# Fitting a minibinder to a cupredoxin-domain protein

How do you bind a surface that is already comfortable in water? This site on a cupredoxin-domain containing protein from Pseudomonadota mixes glutamates, lysines and arginines with scattered hydrophobic side chains. Any polar group that a binder covers gives up water and needs a suitable partner in return.

Target sequence: MARAILLAALLLAAPAPAEEPLPSFRIEMKDGVVTPRRLEVPAGVAFKIEIVNSGATPAEFESLRMRKEKVLSPGAESFVTVRRLSPGDYPFFEEFHLEMDSAHGLIVAKESEGQ

Starting minibinder, 94 residues: NRRLERFRRRLRRYERLFEQAFDYRFEYYRRRLGLSDERDVLRALIREVEFKIRRWFDDDDDDDDDDDDDEDDFEQRAQLYAQRDLVLRYYRRA

In silico complex, binder last:
């Protein structure tokens, strides 16, 4: 019997998975006013938050529980990426306007319900 | 060393950003803390940044808050170190 080993199976190129784009969310900061004040994000998966400073003064996005901050000059746009959050509440604020209630917001990480 | 050079480039970029906002940030903190001496404000800013660096990166095994040990820690570290370096420069001159 021929000892022809089926080496052809070893030559099949593994499919290269395409990376999915990260879910993306947006927060605007304008001279002490953050928008939205409440942002729901998926728990347990990576995502991106786009951040824009549309005000006339410097602004700094900060969430202590997420351990993320981003400083932006007037008119600038940037982002932070978040690897994963446990379900729960993640306060954020614009650090240069802490005395204003409008400078505080809440990111809520929610589990995907099996779907 | 390519990794070290990448970090230094990121650091300089963040320093420029923080420098653009430095006067505003200094005055905001001065009012918020109720301090009148420039060196006292700068010292408080240094302590705040050093506290964040320790808390966000020098915790034990893992933080209990969330799992965020990813490559974005590099970006957060660069921002905090740039803030510290900038404030230290101003403090040395004061």
């Amino acid at each position: 019997m021929a000892r022809a080993i089926l080496l052809a199976a070893l030559l099949l190129a593994a499919p290269a998975p395409a990376e999915e784009p990260l879910p993306s969310f947006r927060i605007e900061m304008k001279d002490g006013v953050v928008t939205p004040r409440r942002l729901e994000v998926p728990a347990g998966v990576a995502f991106k938050i786009e951040i824009v400073n549309s005000g006339a003064t410097p602004a700094e996005f900060e969430s202590l529980r997420m351990r993320k901050e981003k400083v932006l000059s007037p008119g600038a746009e940037s982002f932070v990426t978040v690897r994963r959050l446990s379900p729960g509440d993640y306060p954020f604020f614009e650090e240069f306007h802490l005395e204003m209630d409008s400078a505080h917001g809440l990111i809520v990480a929610k589990e995907s319900e099996g779907q | 060393n390519r990794r070290l050079e990448r970090f230094r480039r990121r650091l300089r970029r963040y320093e420029r950003l923080f420098e653009q906002a430095f006067d505003y940030r200094f005055e905001y903190y001065r009012r918020r803390l109720g301090l009148s001496d420039e060196r006292d404000v700068l010292r408080a800013l240094i302590r705040e940044v050093e506290f964040k660096i320790r808390r966000w990166f020098d915790d034990d095994d893992d933080d209990d808050d969330d799992d965020d040990d990813d490559e974005d820690d590099f970006e957060q570290r660069a921002q905090l170190y740039a803030q510290r370096d900038l404030v230290l420069r101003y403090y040395r001159r004061a």

All structures and binding effects described here are predicted by computation, and none has been measured. Each variant is made from the baseline, the best design so far, and compared with it. Mutations are always in the binder.

## 1. Tyr14→Asp

Tyr14→Asp is predicted to destabilize the complex. In helix 1 of the binder, the tyrosine hydrogen-bonds to target Lys70, whereas aspartate finds no lasting partner. Binder Gln79 also loses its contact with that lysine and its hydrogen bond to the backbone of target Glu69. An acid near a lysine sounds attractive, but aspartate is probably too short to reach. The starting design remains the baseline.

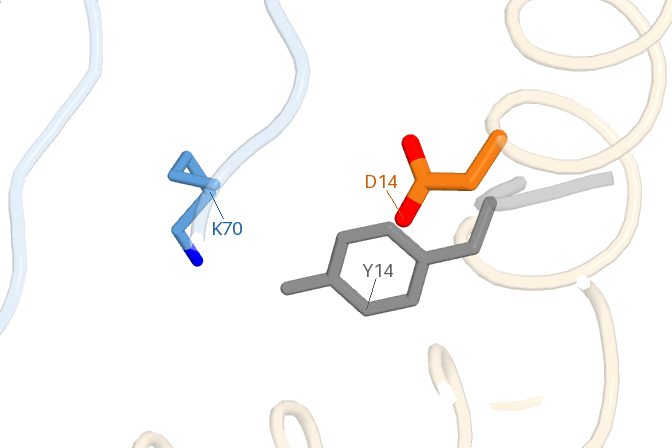
Tyr14→Asp beside target Lys70, with the old side chain in gray, the new one in orange and the target's residues in blue. Throughout, dashed lines are the polar contacts of just the one model drawn; the text counts only contacts that most of the models share.

## 2. Arg25→Trp and Glu48→Ala

With Arg25→Trp and Glu48→Ala together, predicted binding is essentially unchanged. Tryptophan in helix 1 keeps the arginine's contact with target Phe96 but cannot form its salt bridge to target Glu60. In helix 2, alanine removes a negative charge close to target Glu95. A lost attraction and a relieved repulsion may cancel, or both may matter little. Neither mutation is kept.

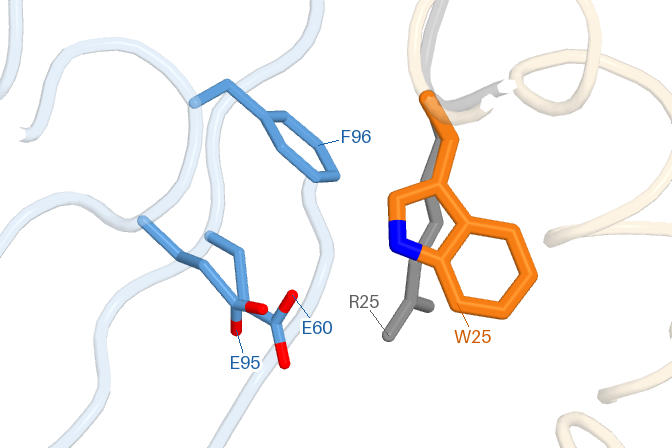
Arg25→Trp with target Glu60, Glu95 and Phe96.

## 3. Lys52→Glu

Predicted affinity falls steeply with Lys52→Glu. From helix 2, the lysine forms salt bridges with target Glu62 and Glu69. After the charge reversal, the binder cannot be placed reliably, so there are no new contacts to interpret. The likely cause is repulsion from putting a carboxylate among carboxylates, and the lysine stays.

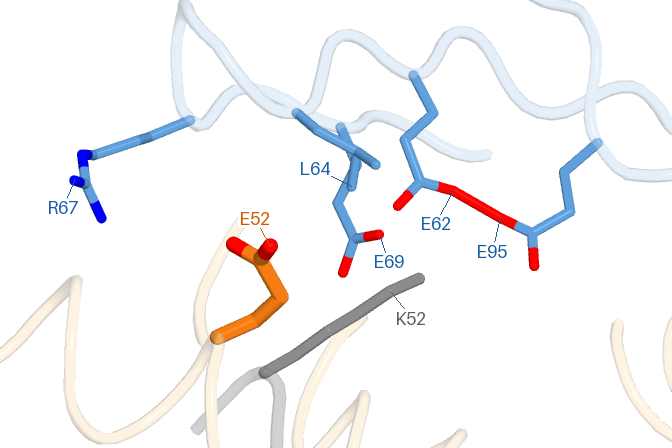
Lys52→Glu with target Glu62, Leu64, Arg67, Glu69 and Glu95.

## 4. Arg25→Tyr and Tyr29→Asn

Combining Arg25→Tyr with Tyr29→Asn reduces predicted binding. Position 25 again keeps target Phe96 and gives up the salt bridge to target Glu60. One helical turn along, Tyr29 hydrogen-bonds to target Glu95 and leans on the same phenylalanine, while asparagine does neither. Binder Gln83 also loses its hydrogen bond to target Glu69.

Because variant 2 tolerates an aromatic ring at 25, suspicion falls on the shorter residue at 29, although this pair does not isolate it. Both mutations are dropped.

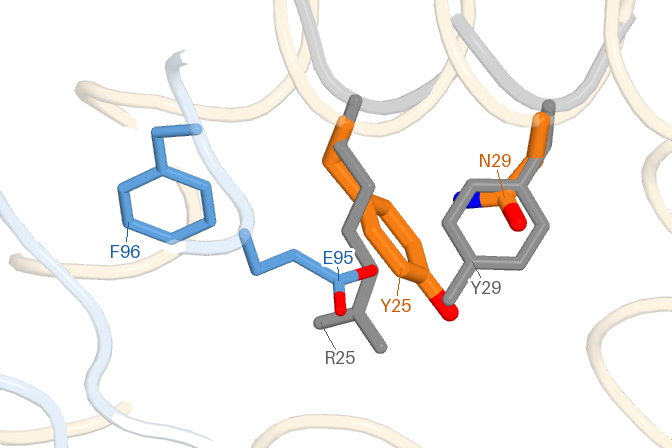
Arg25→Tyr and Tyr29→Asn near target Glu95 and Phe96, with the old binder superimposed on the new pose.

## 5. Tyr24→Arg

Tyr24→Arg is predicted to stabilize the complex greatly. This helix 1 tyrosine lies against target Thr57, Pro58 and Phe96. Arginine instead runs along target Phe96 and His97 and forms a salt bridge with target Glu99. Its long stem and charged tip plausibly suit a loop that offers rings next to an acid.

The surroundings adjust too. Binder Lys52 gains contact with target Leu64, binder Arg25 shifts its packing from target Phe96 to Glu95, and binder Gln79 shifts from target Lys70 to Val71. Binder Ala21 leaves target Pro58. The benefit may therefore extend beyond the new salt bridge. This variant becomes the baseline.

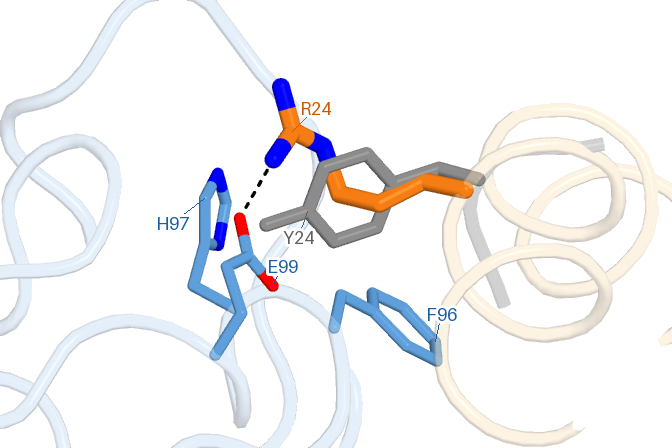
Tyr24→Arg near target Phe96, His97 and Glu99, with the old binder superimposed on the new pose.

## 6. Asp69→Asn

Asp69→Asn leaves predicted affinity about where it is. In the baseline, this aspartate in the binder's acidic loop forms a salt bridge with target Arg83, and neutral asparagine lets the contact go. Salt bridges from flexible, wet loops often contribute little, which may be the case here. The mutation is not adopted.

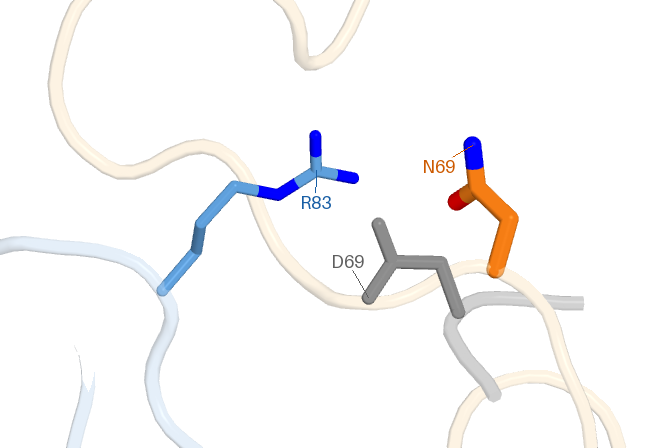
Asp69→Asn beside target Arg83.

## 7. Tyr28→Met and Tyr29→Ser

The pair Tyr28→Met and Tyr29→Ser is predicted to destabilize the complex. In helix 1, Tyr28 covers target Leu98 and Glu99, but methionine retains only the leucine. Serine loses both the hydrogen bond to target Glu95 and the packing against target Leu98 that Tyr29 provides.

New contacts elsewhere, including binder Leu17 on target Pro58, do not make up the difference. Thinner coverage of the target loop is a reasonable explanation, though the cost cannot be divided between the mutations. Both tyrosines stay.

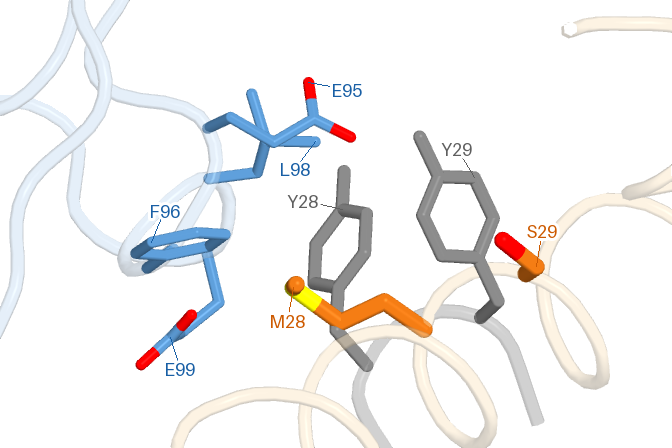
Tyr28→Met and Tyr29→Ser with target Glu95, Phe96, Leu98 and Glu99.

## 8. Gln79→Phe

Gln79→Phe sharply reduces predicted binding. From helix 3, the glutamine rests against target Glu69 and Val71 and hydrogen-bonds to their backbone. The phenylalanine variant yields no trustworthy bound arrangement. An amide can both donate and accept hydrogen bonds, making it a natural partner for an exposed strand, whereas a phenyl ring would probably cover those backbone groups without satisfying them. The baseline stands.

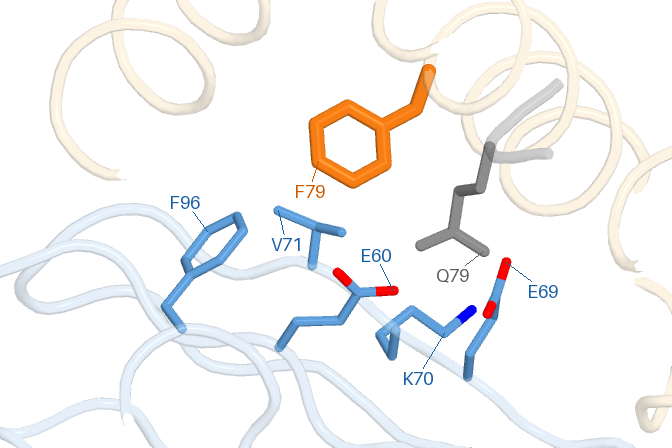
Gln79→Phe with target Glu60, Glu69, Lys70, Val71 and Phe96.

## 9. Asp69→Glu and Gln79→His

When Asp69→Glu accompanies Gln79→His, predicted affinity falls a long way. Binder position 69 loses its salt bridge to target Arg83. Histidine lies along target Glu69, Lys70 and Val71 and keeps the hydrogen bond to the valine's backbone, but loses the one to the glutamate's. Binder Lys52 and Leu80 also lose packing against target Leu64 and Glu69, respectively.

Variant 6 suggests that the loop salt bridge is dispensable, so histidine is the likelier cause. Its ring may be unable to reproduce the geometry of the glutamine amide. Neither mutation is carried forward.

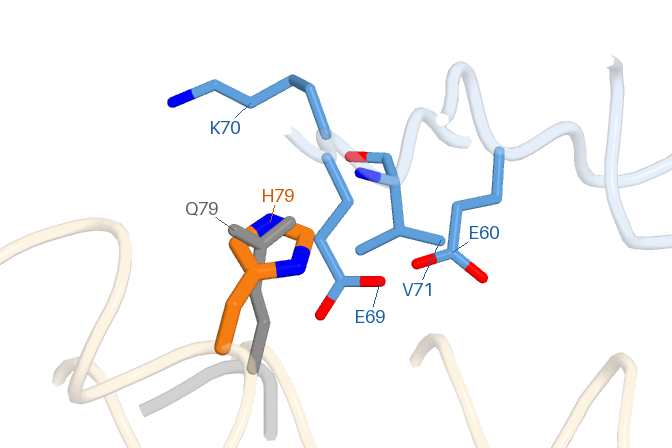
Gln79→His with target Glu60, Glu69, Lys70 and Val71.

## 10. Arg55→Gln

Predicted binding is effectively unchanged by Arg55→Gln. The helix 2 arginine sits close to another positive charge, target Arg67. Glutamine replaces that encounter with side-chain and backbone hydrogen bonding to the same residue. This looks like better chemistry, and the contacts do not explain why no gain follows. The baseline keeps its arginine.

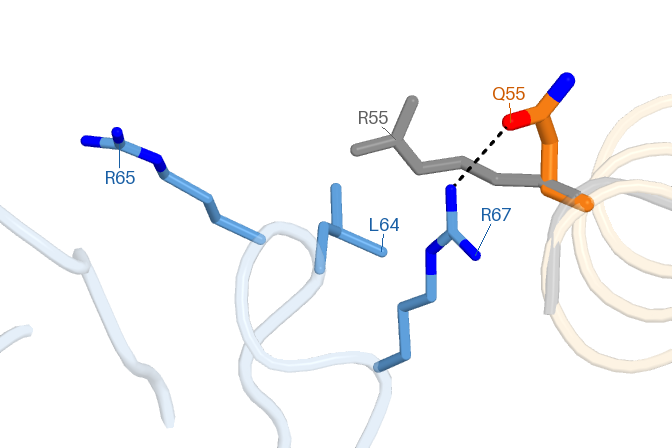
Arg55→Gln with target Leu64, Arg65 and Arg67.

## 11. Asp23→Gly and Trp56→Phe

Together, Asp23→Gly and Trp56→Phe are predicted to destabilize the complex severely. Position 23 has no persistent target contact before or after. In helix 2, phenylalanine touches the same target residues as tryptophan: Leu64, Arg67, Lys68 and Glu69. Elsewhere, despite new salt bridges, binder Gln79 loses its hold on target Glu69, and binder Tyr29 loses its hydrogen bond to target Glu95.

Contacts at the mutated positions do not account for the loss. Glycine may loosen helix 1, or the smaller ring may fill its space less well. Both mutations are discarded.

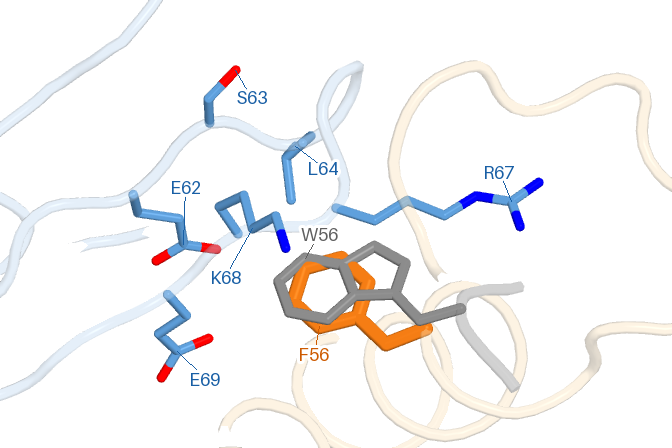
Trp56→Phe with target Glu62, Ser63, Leu64, Arg67, Lys68 and Glu69.

## 12. Tyr29→Trp

Tyr29→Trp has no appreciable effect on predicted affinity. Tryptophan preserves the packing against target Leu98 but drops the hydrogen bond to target Glu95. Read alongside the variants carrying asparagine or serine here, this suggests that aromatic bulk matters more than the hydroxyl. Tyrosine is retained.

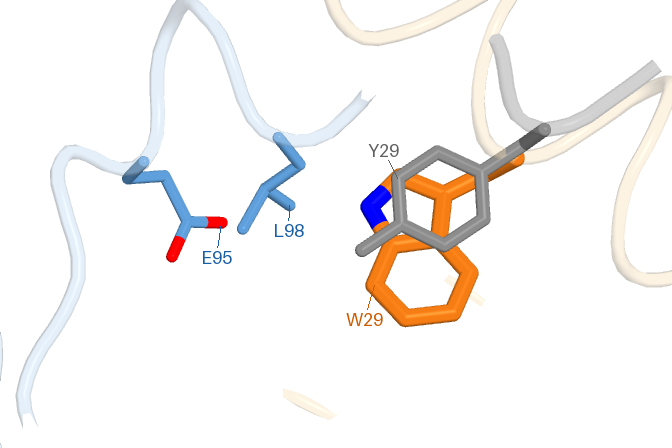
Tyr29→Trp beside target Glu95 and Leu98.

## 13. Arg13→Glu and Trp56→Tyr

Predicted affinity rises with Arg13→Glu and Trp56→Tyr. Position 13, in helix 1, has no stable target partner in either form. Tyrosine at 56 packs less widely than tryptophan but stays on target Leu64 and Arg67 and adds a hydrogen bond to target Glu62. Among other adjustments, binder Lys52 gains a salt bridge to target Glu95 and binder Leu17 meets target Pro58, while binder Tyr29 and Gln83 lose hydrogen bonds.

A ring with a hydroxyl, which phenylalanine lacks, plausibly suits this partly acidic patch. However, the charge reversal at 13 could also act through helix stability or longer-range electrostatics. Both mutations enter the baseline.

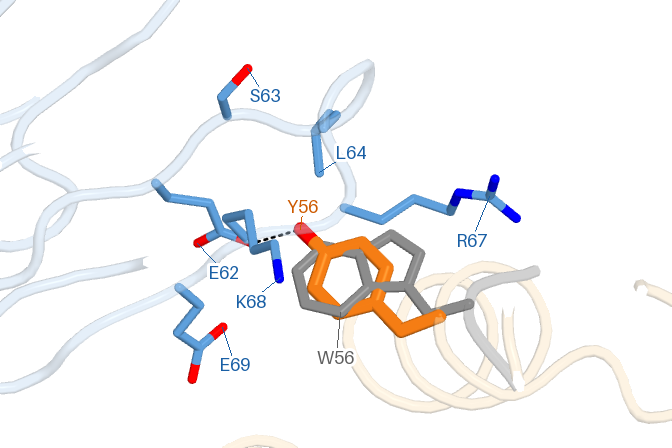
Trp56→Tyr with target Glu62, Ser63, Leu64, Arg67, Lys68 and Glu69.

## 14. Arg25→Gln

Arg25→Gln improves predicted binding. By now the arginine touches target Glu95 and Phe96 and forms a salt bridge with the former. Glutamine keeps only the phenylalanine contact. Meanwhile, target Glu60 loses its contact with binder Phe18 and gains a salt bridge with binder Lys52.

Perhaps the lysine serves this acidic cluster better without another cation competing for it. A dispensable charge at 25 would also fit variant 2, and variant 4 if that loss stems from position 29. The glutamine joins the baseline.

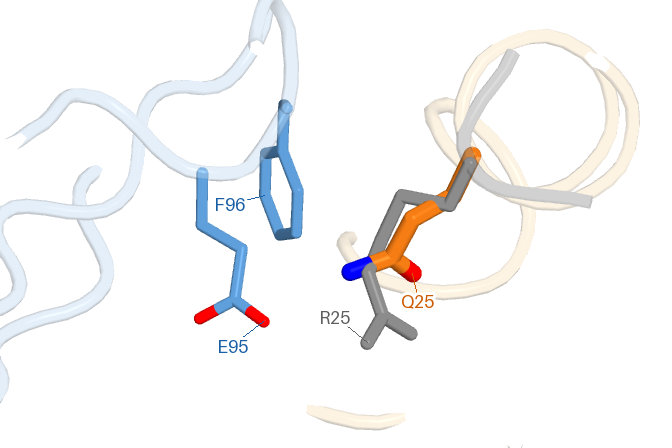
Arg25→Gln beside target Glu95 and Phe96.

## 15. Phe18→Tyr

Phe18→Tyr is predicted to destabilize the complex markedly. The helix 1 phenylalanine nestles against target Val71 and Phe96. Tyrosine trades the valine for target Pro58, and the binder moves on the target. Binder Leu17, Gln20 and Arg24 lose their packing against target Val71, Pro58 and Phe96, respectively.

New salt bridges from binder Arg55 to target Glu62 and Glu69 do not compensate. The hydroxyl probably fits poorly in this hydrophobic spot, displacing the ring and its neighbors. Phenylalanine stays.

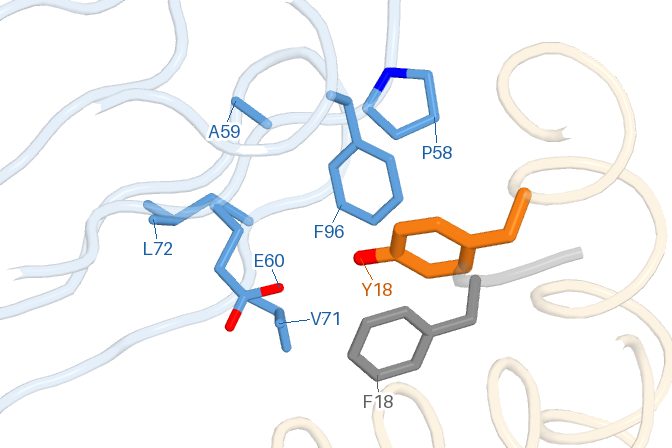
Phe18→Tyr with target Pro58, Ala59, Glu60, Val71, Leu72 and Phe96.

## 16. Asp67→Glu

With Asp67→Glu, predicted binding is about the same. The loop aspartate has no regular target contact, and the longer glutamate only grazes target Arg83. So slight an encounter probably adds little, and the mutation is not kept.

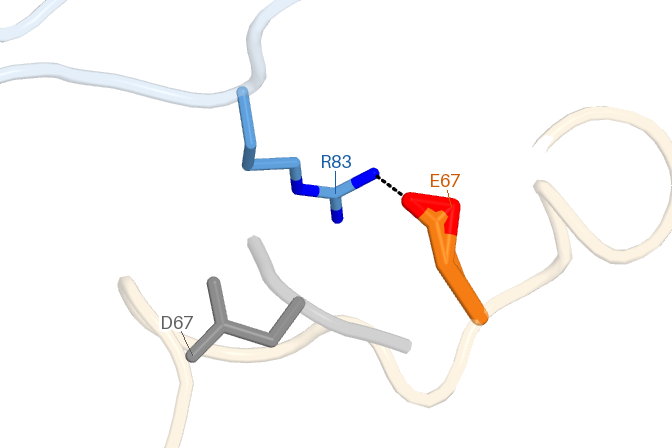
Asp67→Glu near target Arg83, with the old binder superimposed on the new pose.

## The resulting design

The best design is variant 14, which carries Arg13→Glu, Tyr24→Arg, Arg25→Gln and Trp56→Tyr. Its predicted binding is greatly improved over the start, and its interface is modelled with confidence.

Final sequence: NRRLERFRRRLREYERLFEQAFDRQFEYYRRRLGLSDERDVLRALIREVEFKIRRYFDDDDDDDDDDDDDEDDFEQRAQLYAQRDLVLRYYRRA

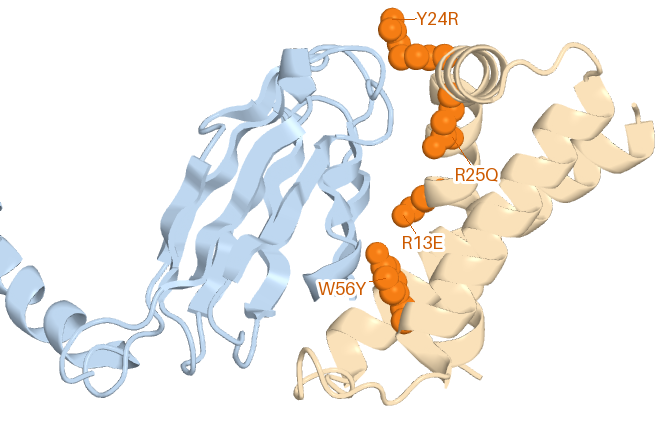
The whole final complex, with the target in pale blue, the binder in pale orange and side chains that differ from the start as orange spheres.

## What this target wants from a binder

The predictions favor a positive charge at binder position 52, where lysine meets target Glu60, Glu62, Glu69 and Glu95, and glutamine at 79 to pair with the backbone of target Glu69 and Val71. At 56, they favor tyrosine, which combines packing with a hydrogen bond to target Glu62, though its benefit is seen only alongside binder Glu13.

Along helix 1, they favor a nonpolar ring at 18 against target Val71 and Phe96, and arginine at 24 reaching target Glu99. Tyrosine is preferred to aspartate at 14, and glutamine to arginine at 25 in the final setting. Large aromatics at 28 and 29 also appear useful, largely on the evidence of paired mutations.

The changes to avoid in the binder are an acid at 52, a ring at 79, a hydroxyl on the ring at 18 and, less certainly, small residues at 29 or glycine within helix 1. Conservative single mutations in the acidic loop barely alter predicted affinity, so a salt bridge is best judged by where it sits and how its neighbors respond.